Q: What is the target?

A: The carbon storage regulator of Pseudomonadaceae, a small RNA-binding protein. The binder is an antibody Fv.

Q: Here is the target sequence: MGYLTLSRRPGEKLRLTVAPGANLDDLVRHLTTDGVTIMCGEVSGGRVRLAIHAPAELKVLRAELMEDTSTEV

And the starting design: VH: QVQLVESGGGVVQPGRSLRLSCAASGFTFSDYNMHWVRQAPGKGLEWVALIRDDESYKYYSDSVKGRFTISRDNSKNTLYLQLKSLRPDDTAVYYCVGFLFDDEDEPIEHWGQGTLVTVSS VL: DIQMTQSPSSLSASIGDRVTITCRASRHIMPFLNWYQHKPGRAPKLLIYEASKLQAGVPSRFSGSGSGTDFTFTISSLQPEDFATYYCQQDAYYNNAFGGGTKVDIK

Co-folded model of the target and the binder:
Amino acid sequence: MGYLTLSRRPGEKLRLTVAPGANLDDLVRHLTTDGVTIMCGEVSGGRVRLAIHAPAELKVLRAELMEDTSTEV
Amino acid sequence: QVQLVESGGGVVQPGRSLRLSCAASGFTFSDYNMHWVRQAPGKGLEWVALIRDDESYKYYSDSVKGRFTISRDNSKNTLYLQLKSLRPDDTAVYYCVGFLFDDEDEPIEHWGQGTLVTVSS
Amino acid sequence: DIQMTQSPSSLSASIGDRVTITCRASRHIMPFLNWYQHKPGRAPKLLIYEASKLQAGVPSRFSGSGSGTDFTFTISSLQPEDFATYYCQQDAYYNNAFGGGTKVDIK
């Protein structure tokens, strides 16, 4: 389990996807036992801080409509 | 040059009021959440109050709730703290603090030099 | 208000020592914990944000770890300029509480 922190503006997206080569039985087990937690942090400058705690079997990506940027957890 | 300059501190008797001001320059004040942080003589830092950049939210520590009022005027780049019903344990240096995460998700913070409030008879 | 319990309240150390300070939050704050350095007569300086991320311009001997409620701050090799008071602070909730502080003195 790891966490990622980032901020988002209105209209910006996050994408959760299965990590390449992930064990799907482990993914289901970790989702069943721990789940995914998203915590809102400080809001300022038109941005919300997000902390995402997710199983290693998931990748969390910044999904920008104008520029796609991949960020690994 | 980024500056936060606090003013309005002084010596007052218990039960009296003061108004602190913090003048900001050198940055876009209206993008920042603003805080007051204080430090009593010989003590640690104590967070006092927060006002959101758009003024939509104000929050206070339990120690000052109901007695202090935070406000801001974005057109004048100024943060305020109204201190009412002052007690000797409100004696402290009061710091104006601005905080923002930039577009690269890196924090930017600005601190003032502080203004001393002394509450004594 | 959320309570931040910081320990120790003071310590003495020699140049070159590894220094470790702990902070515990009374509620889950995930990674939203900051570490500050404060020297008399200066404004506090942010060293670590989001538990483990080093602020720009801060030397790599400073590090942080933890999440949830238990957090650790480490100076890997203490330098003369590191004698100061260190504070944890949570910013998960709007009541941005500080820990009680840890004074690091020369032995």

Where is the site?

A: Mostly on the target's strands: Thr5 to Ser7, Met39 to Ser44, Arg47, Arg49 to Ala51, and Arg62. Loops add Tyr3, Arg9 and Gly45. Binder residues are marked VH or VL and numbered sequentially along each chain; unmarked residues are the target's. All structures and effects on binding here are computed predictions, not measurements.

Q: What is the verdict on the first round, VH F99R + VH P107L + VL M30A: a help, a hindrance or neither?

A: A predicted help, and it becomes the current lead. In CDR-H3, VH Phe99 only grazes Glu42, whereas arginine forms a salt bridge with it. VH position 107 makes no lasting target contact either way. In CDR-L1, VL Met30 lies against Thr37, Met39, Ala51, Ile52 and His53, while alanine rests on Tyr3 instead. The new charge pair is a plausible cause, but no swap is tested alone.

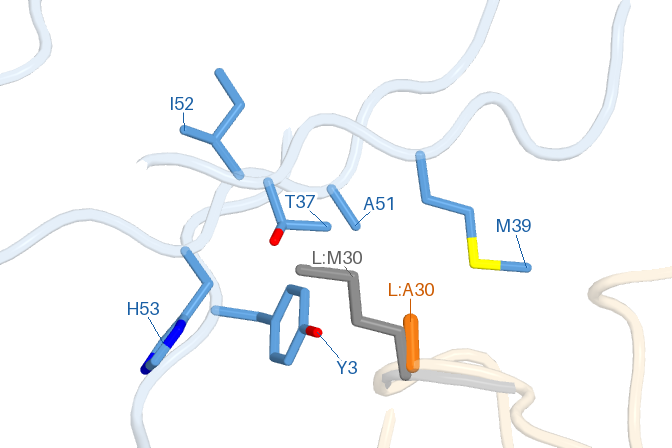
VL M30A near Tyr3, Met39 and Ala51, with the old side chain gray, the new one orange and target residues blue. In every panel, a dashed line is a polar contact in that particular model; the text follows the consensus of the predictions, so the two can differ.

Q: Is binding better after VH D53N?

A: Not better; it is predicted to be about the same, so the current lead stays. VH Asp53, in CDR-H2, sits against Ser44 and hydrogen-bonds to the Gly45 backbone. Neutral asparagine only brushes them, while VH Asp105 gains a salt bridge with Arg47. The charge at VH position 53 seems dispensable.

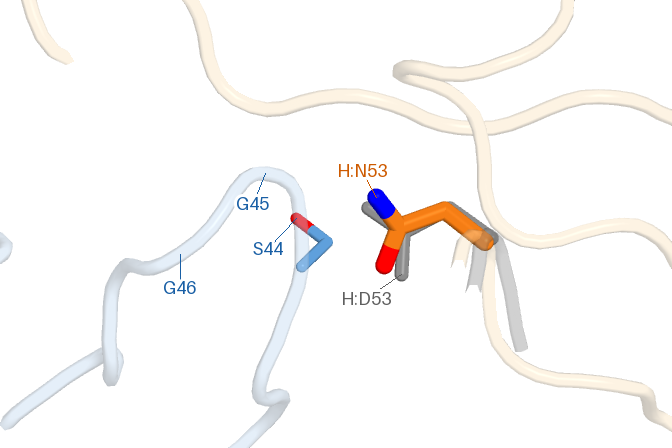
VH D53N beside Ser44, Gly45 and Gly46.

Q: Gain, loss or no change from VH D53A?

A: No real change in the prediction, and the swap is not kept. Alanine gives up the Ser44 and Gly45 contacts, and VH Asn33 also stops packing against Ser44. VH Phe101 picks up contacts with Glu42 and Ser44, which may compensate.

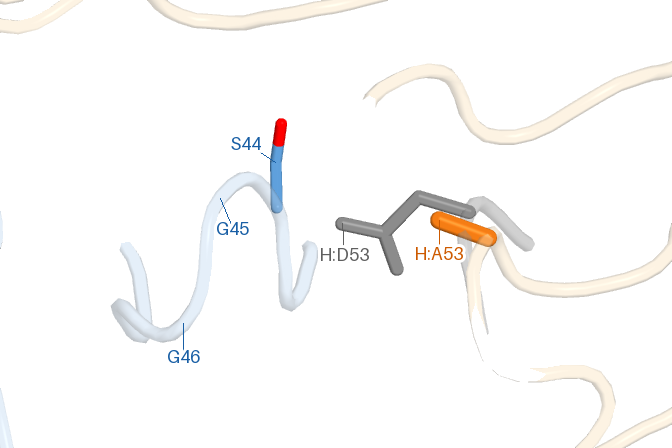
VH D53A with Ser44, Gly45 and Gly46.

Q: Does VL I29T weaken or strengthen the grip?

A: Neither; the modelled grip is essentially unchanged, and isoleucine stays. Both side chains at this CDR-L1 position merely skim Met39, so a smaller, more polar one probably has little to disturb.

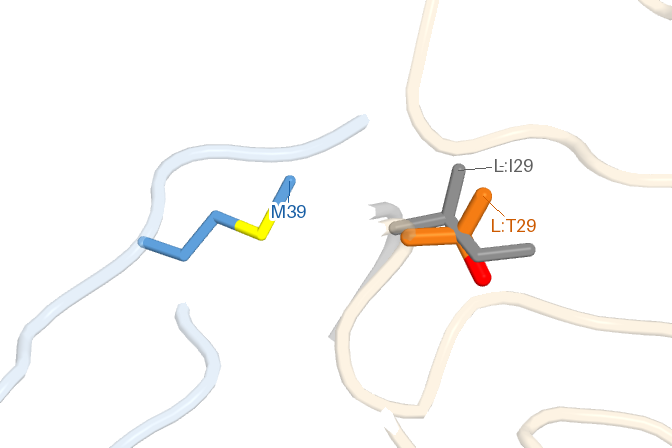
VL I29T near Met39.

Q: Does VL F32N help or hinder?

A: It hinders predicted binding and is dropped. VL Phe32, also in CDR-L1, spreads its ring over Met39, Gly41, Arg49 and Ala51. Asparagine keeps just a faint touch on Met39, and VH Asp105 loses its packing against Arg49. Glycine and alanine leave a shallow spot on the sheet that a small amide probably cannot fill.

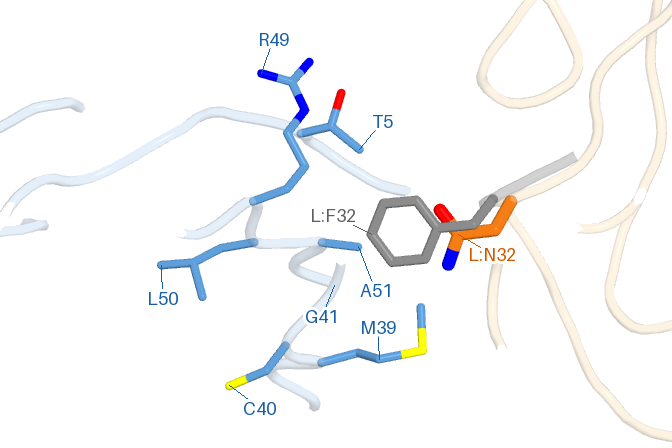
VL F32N facing Met39, Gly41, Arg49 and Ala51.

Q: Is binding better after VH N33I + VH R52W + VL K53N, or not?

A: It is predicted to be worse, so the current lead stands. VH Asn33, in CDR-H1, hydrogen-bonds to Glu42 and the Val43 backbone; isoleucine sits there but cannot make those bonds. VH Trp52 leans on Val43 as the arginine does. In CDR-L2, replacing VL Lys53 removes a positive charge near Arg49 but also a hydrogen bond to Thr5. The missing hydrogen bonds may explain the loss, though the swaps cannot be separated.

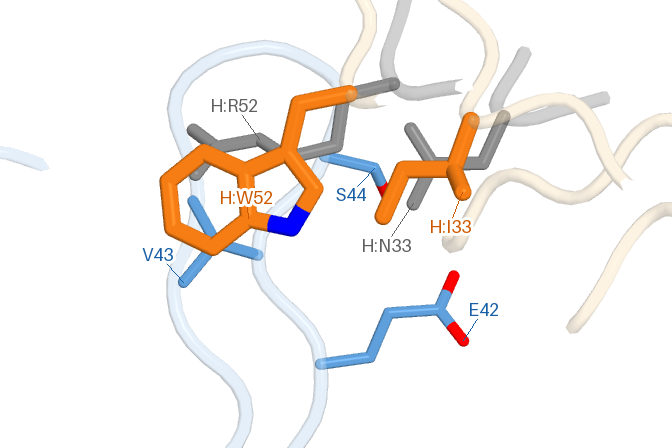
VH N33I + VH R52W along Glu42, Val43 and Ser44.

Q: Gain, loss or no change from VH D53M + VH F101Y + VL A30Y?

A: A computed loss, and none is kept. VH Met53 packs against Ser44 and Gly45 without the aspartate's hydrogen bond. In CDR-H3, VH Tyr101 stays on Arg49, adds Glu42 and shifts its backbone hydrogen bond from Arg47 to Ser44. VL Tyr30 reaches Met39 as well as Tyr3. Meanwhile VL Phe32 trades Gly41 for Thr5, and VH Asn33 loses its packing on Ser44. The added bulk may unsettle neighbouring contacts.

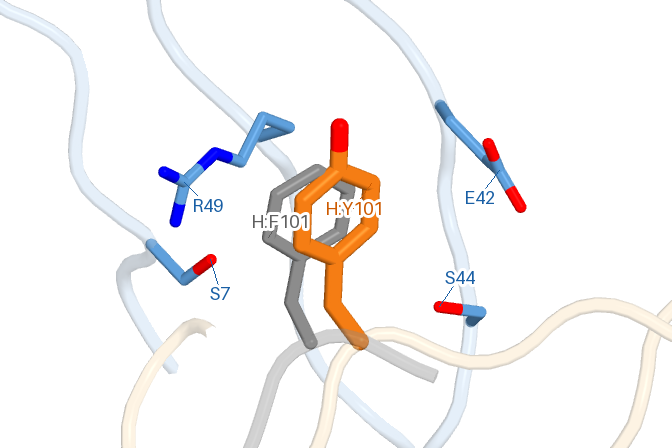
VH F101Y among Ser7, Glu42, Ser44 and Arg49.

Q: Does VH F101Y by itself weaken or strengthen the grip?

A: Neither, by the prediction, so phenylalanine stays. Tyrosine keeps the packing on Arg49 and the backbone bond to Arg47, though VH Asp105 loses a hydrogen bond to Ser7. The previous round's loss therefore seems to need at least one of the other swaps.

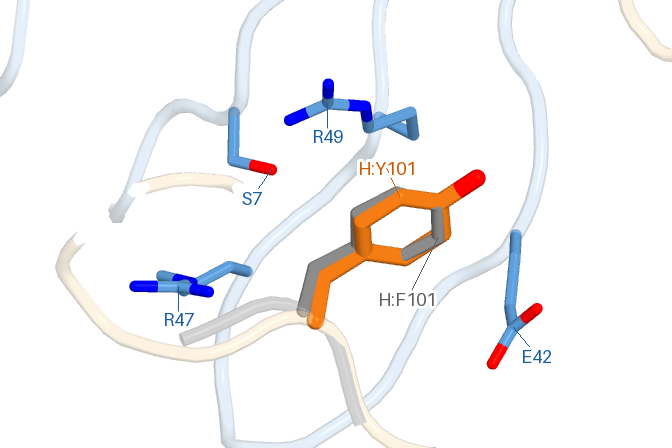
VH F101Y near Ser7, Glu42, Arg47 and Arg49.

Q: What is the verdict on VL Y93L?

A: Neither help nor hindrance is predicted, and it is not carried forward. VL Tyr93, in CDR-L3, rests on Met39. Leucine loses that contact, and VH Asp53 stops packing against Ser44. Both look like minor contributions.

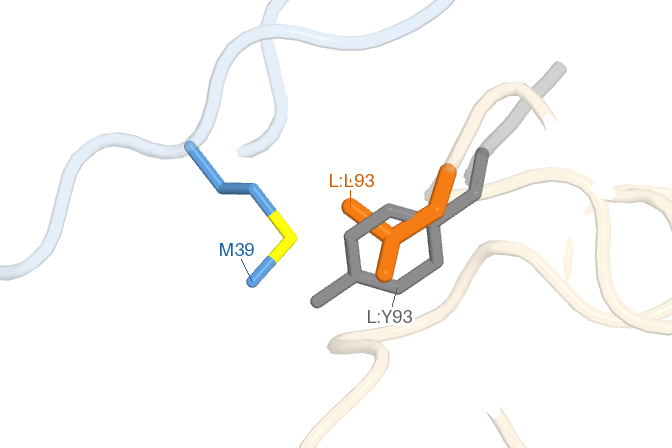
VL Y93L beside Met39.

Q: Is binding better after VH D102N + VH D103F + VH D105R?

A: No, modelled binding is worse, and the aspartates stay. This acidic stretch of CDR-H3 faces the target's arginines. VH position 102 makes only glancing contact either way. VH Asp103 forms salt bridges with Arg9 and Arg47, while phenylalanine merely lies against Arg47. VH Asp105 pairs with Arg49 and Arg62 and hydrogen-bonds to Ser7, while arginine retains only Leu6. VL Asp91 gains a salt bridge with Arg49, but the loop's lost charge matching likely outweighs it.

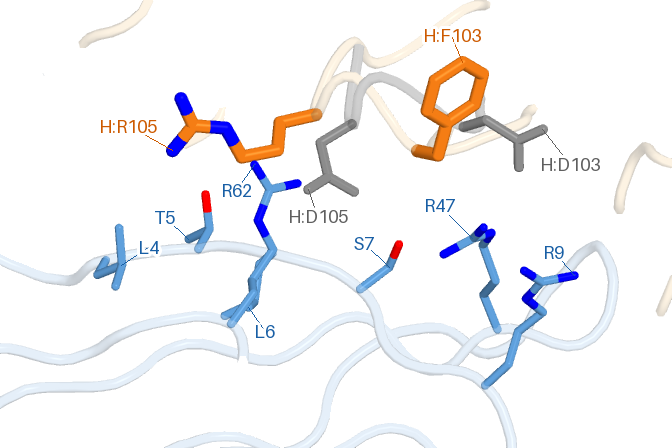
VH D103F + VH D105R with Leu6, Ser7, Arg9, Arg47 and Arg62.

Q: Gain, loss or no change from VH D105R + VL F32L + VL Y94F?

A: A predicted loss, so all are discarded. VH Arg105 has no stable target contact, and VH Asp103 loses its bridge to Arg9. VL Leu32 only brushes Thr5 and Arg49, leaving the ring's patch uncovered. VL position 94, in CDR-L3, loses a marginal touch on Val43. Either the charge reversal or the missing ring could be responsible.

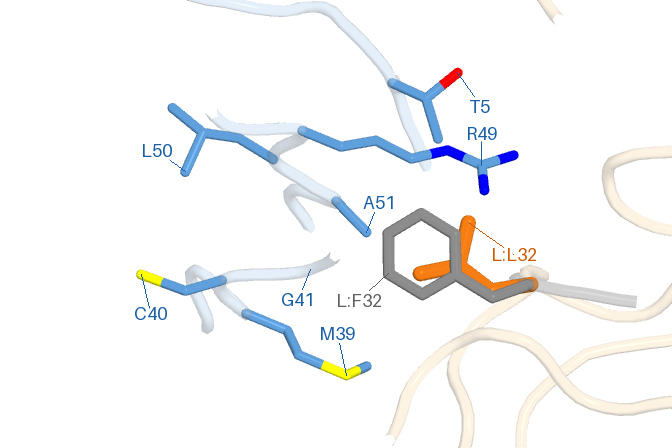
VL F32L near Thr5, Met39, Gly41, Arg49 and Ala51.

Q: Does VH D103E weaken or strengthen the grip?

A: Neither; the computed grip is much the same, and aspartate remains. Glutamate preserves the salt bridges with Arg9 and Arg47. These long, flexible partners can apparently accommodate either length of acid.

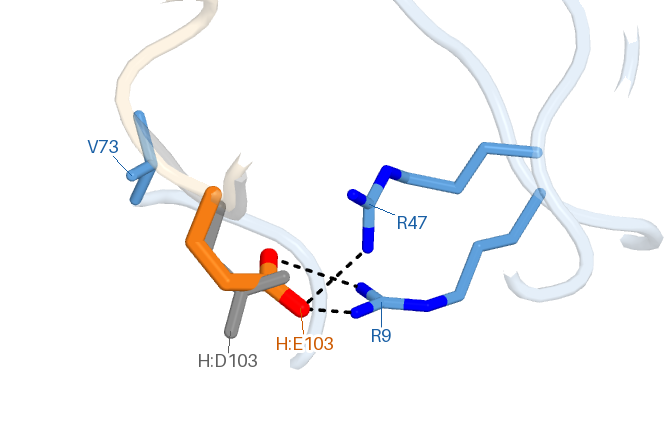
VH D103E with Arg9, Arg47 and Val73.

Q: Is VL P31V a help, a hindrance or neither?

A: A help in the prediction, and it joins the current lead. VL Pro31, in CDR-L1, touches Tyr3 and Ala51. Valine keeps only Tyr3, and VH Asp105 loses a hydrogen bond to Ser7, so the contacts do not explain the gain. Removing proline's backbone constraint may let the loop settle better.

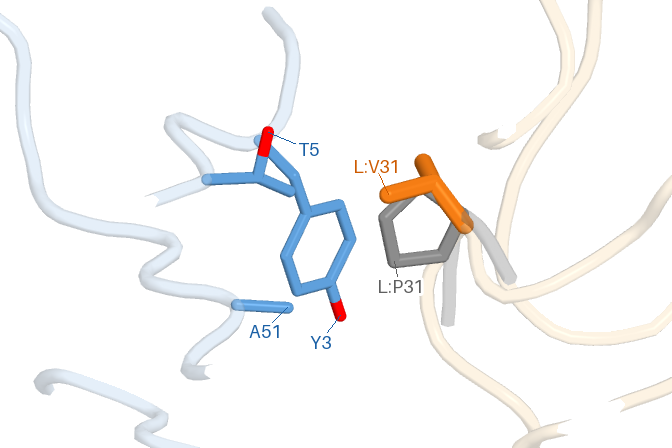
VL P31V near Tyr3, Thr5 and Ala51.

Q: Is binding better after VH F101W + VL F32K + VL Y93F?

A: It is expected to be worse, and the current lead holds. VH Trp101 stays on Arg49 and gains a hydrogen bond to Glu42, but loses the backbone bond to Arg47. VL Phe93 lets go of Met39. VL Lys32 abandons the ring's packing and puts a positive charge beside Arg49. That makes lysine the likeliest cause, though it is not isolated.

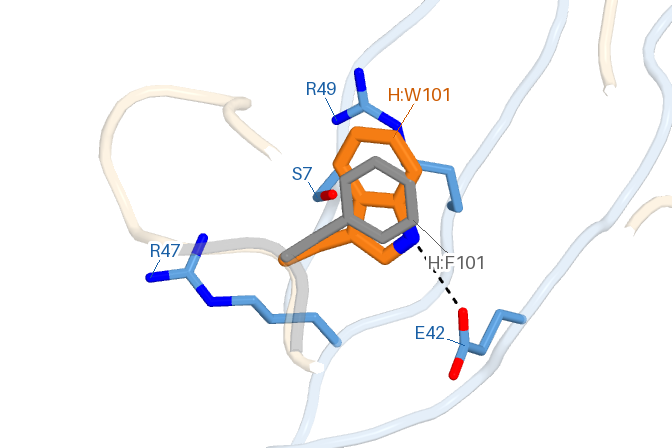
VH F101W among Ser7, Glu42, Arg47 and Arg49.

Q: Gain, loss or no change from VL A92G + VL Y94D + VL N96K?

A: A modelled gain, and these CDR-L3 swaps all enter the current lead. VL position 92 skims Met39, Cys40 and Gly41 before and after, while VL positions 94 and 96 make no persistent target contact. VH Asp105 even loses its hydrogen bond to the Ser7 backbone. The contacts offer no explanation; loop shape or longer-range charge effects may be involved.

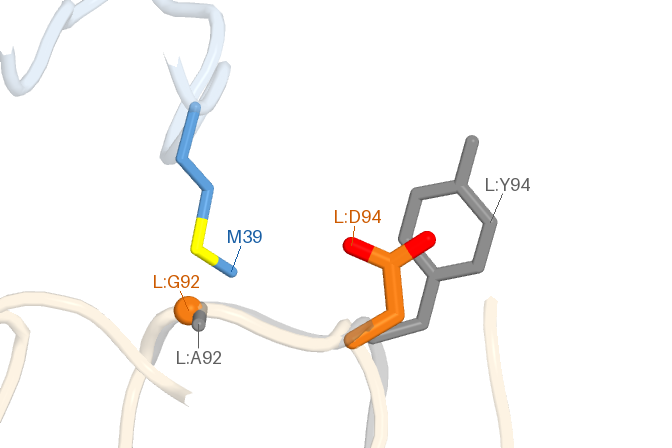
VL A92G + VL Y94D with Met39.

Q: Does VL F32V weaken or strengthen the grip?

A: It greatly weakens the predicted grip and is rejected. In the current lead, VL Phe32 covers Met39, Gly41, Arg49, Leu50 and Ala51. Valine hardly reaches Met39, and VL Ala30 loses its own contact with that residue. Being hydrophobic seems insufficient here without the ring's reach and flat face.

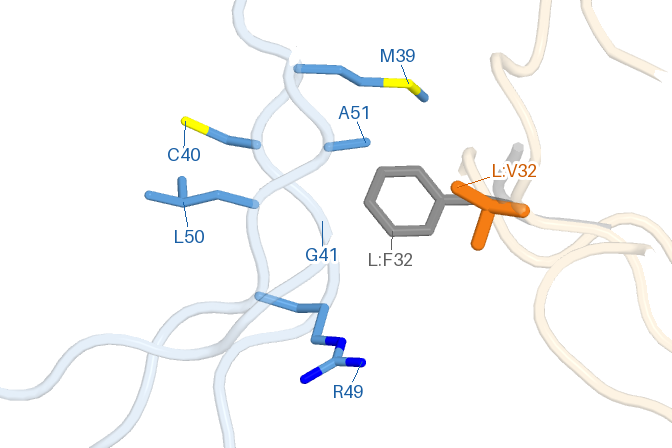
VL F32V facing Met39, Gly41, Arg49, Leu50 and Ala51.

Q: What is the verdict on VH F101I + VH E104G + VL Y93I?

A: Neither help nor hindrance is predicted, so the current lead stays. VH Ile101 keeps the backbone bond to Arg47 and the packing on Arg49, suggesting that no ring is required there. VH position 104, in CDR-H3, has no lasting target contact either way. VL Ile93 loses Met39, while VL Lys96 gains a salt bridge with Glu42. Small effects could be cancelling.

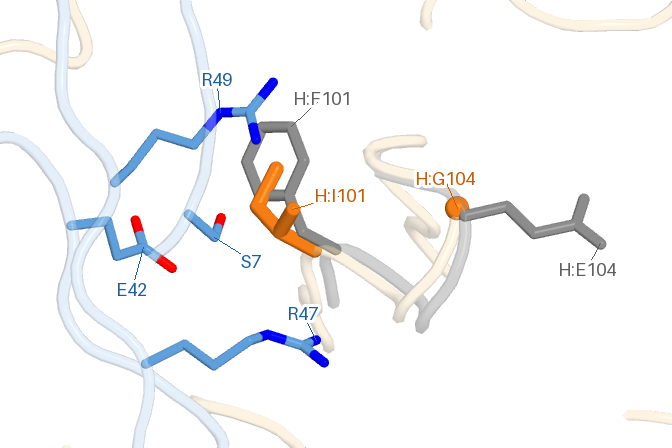
VH F101I + VH E104G near Ser7, Glu42, Arg47 and Arg49.

Q: Which design comes out best overall?

A: The one carrying VH F99R + VH P107L + VL M30A + VL P31V + VL A92G + VL Y94D + VL N96K. It is predicted to bind far better than the start, with a confidently modelled interface.

Its sequence is: VH: QVQLVESGGGVVQPGRSLRLSCAASGFTFSDYNMHWVRQAPGKGLEWVALIRDDESYKYYSDSVKGRFTISRDNSKNTLYLQLKSLRPDDTAVYYCVGRLFDDEDELIEHWGQGTLVTVSS VL: DIQMTQSPSSLSASIGDRVTITCRASRHIAVFLNWYQHKPGRAPKLLIYEASKLQAGVPSRFSGSGSGTDFTFTISSLQPEDFATYYCQQDGYDNKAFGGGTKVDIK

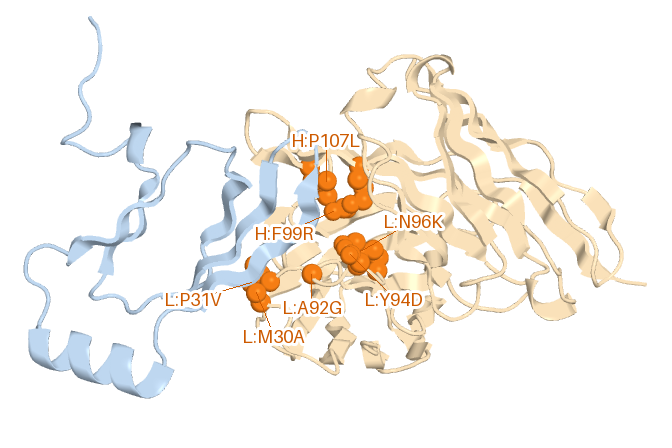
The whole final complex, with the target pale blue, the binder pale orange and the side chains that differ from the start as orange spheres.

Q: What does this target want from a binder?

A: The predictions most clearly favor a broad aromatic side chain at VL position 32, covering the patch around Met39, Gly41, Arg49 and Ala51. Every replacement tried for phenylalanine, alone or in combination, gives a poorer design.

They also favor matched charges: aspartate or glutamate at VH position 103 for Arg9 and Arg47, VH Asp105 for Arg49 and Arg62, and VH Arg99 for Glu42. VL Glu50 pairs with Arg49 too, but is never varied. Hydrogen bonds from VH Asn33 to Glu42 and Val43, and from VL Lys53 to Thr5, look worth keeping. Support for VH positions 33, 99 and 105 and VL position 53 comes only from combined swaps.

Near Tyr3, valine is favored over proline at VL position 31, and VL Ala30 arrives in a favorable combination, as do VL Gly92, Asp94 and Lys96. VH positions 53 and 101 and VL positions 29 and 93 tolerate some change. The predictions argue against shrinking VL Phe32, stripping the CDR-H3 acids that pair with the target's arginines, and adding positive charge beside Arg49.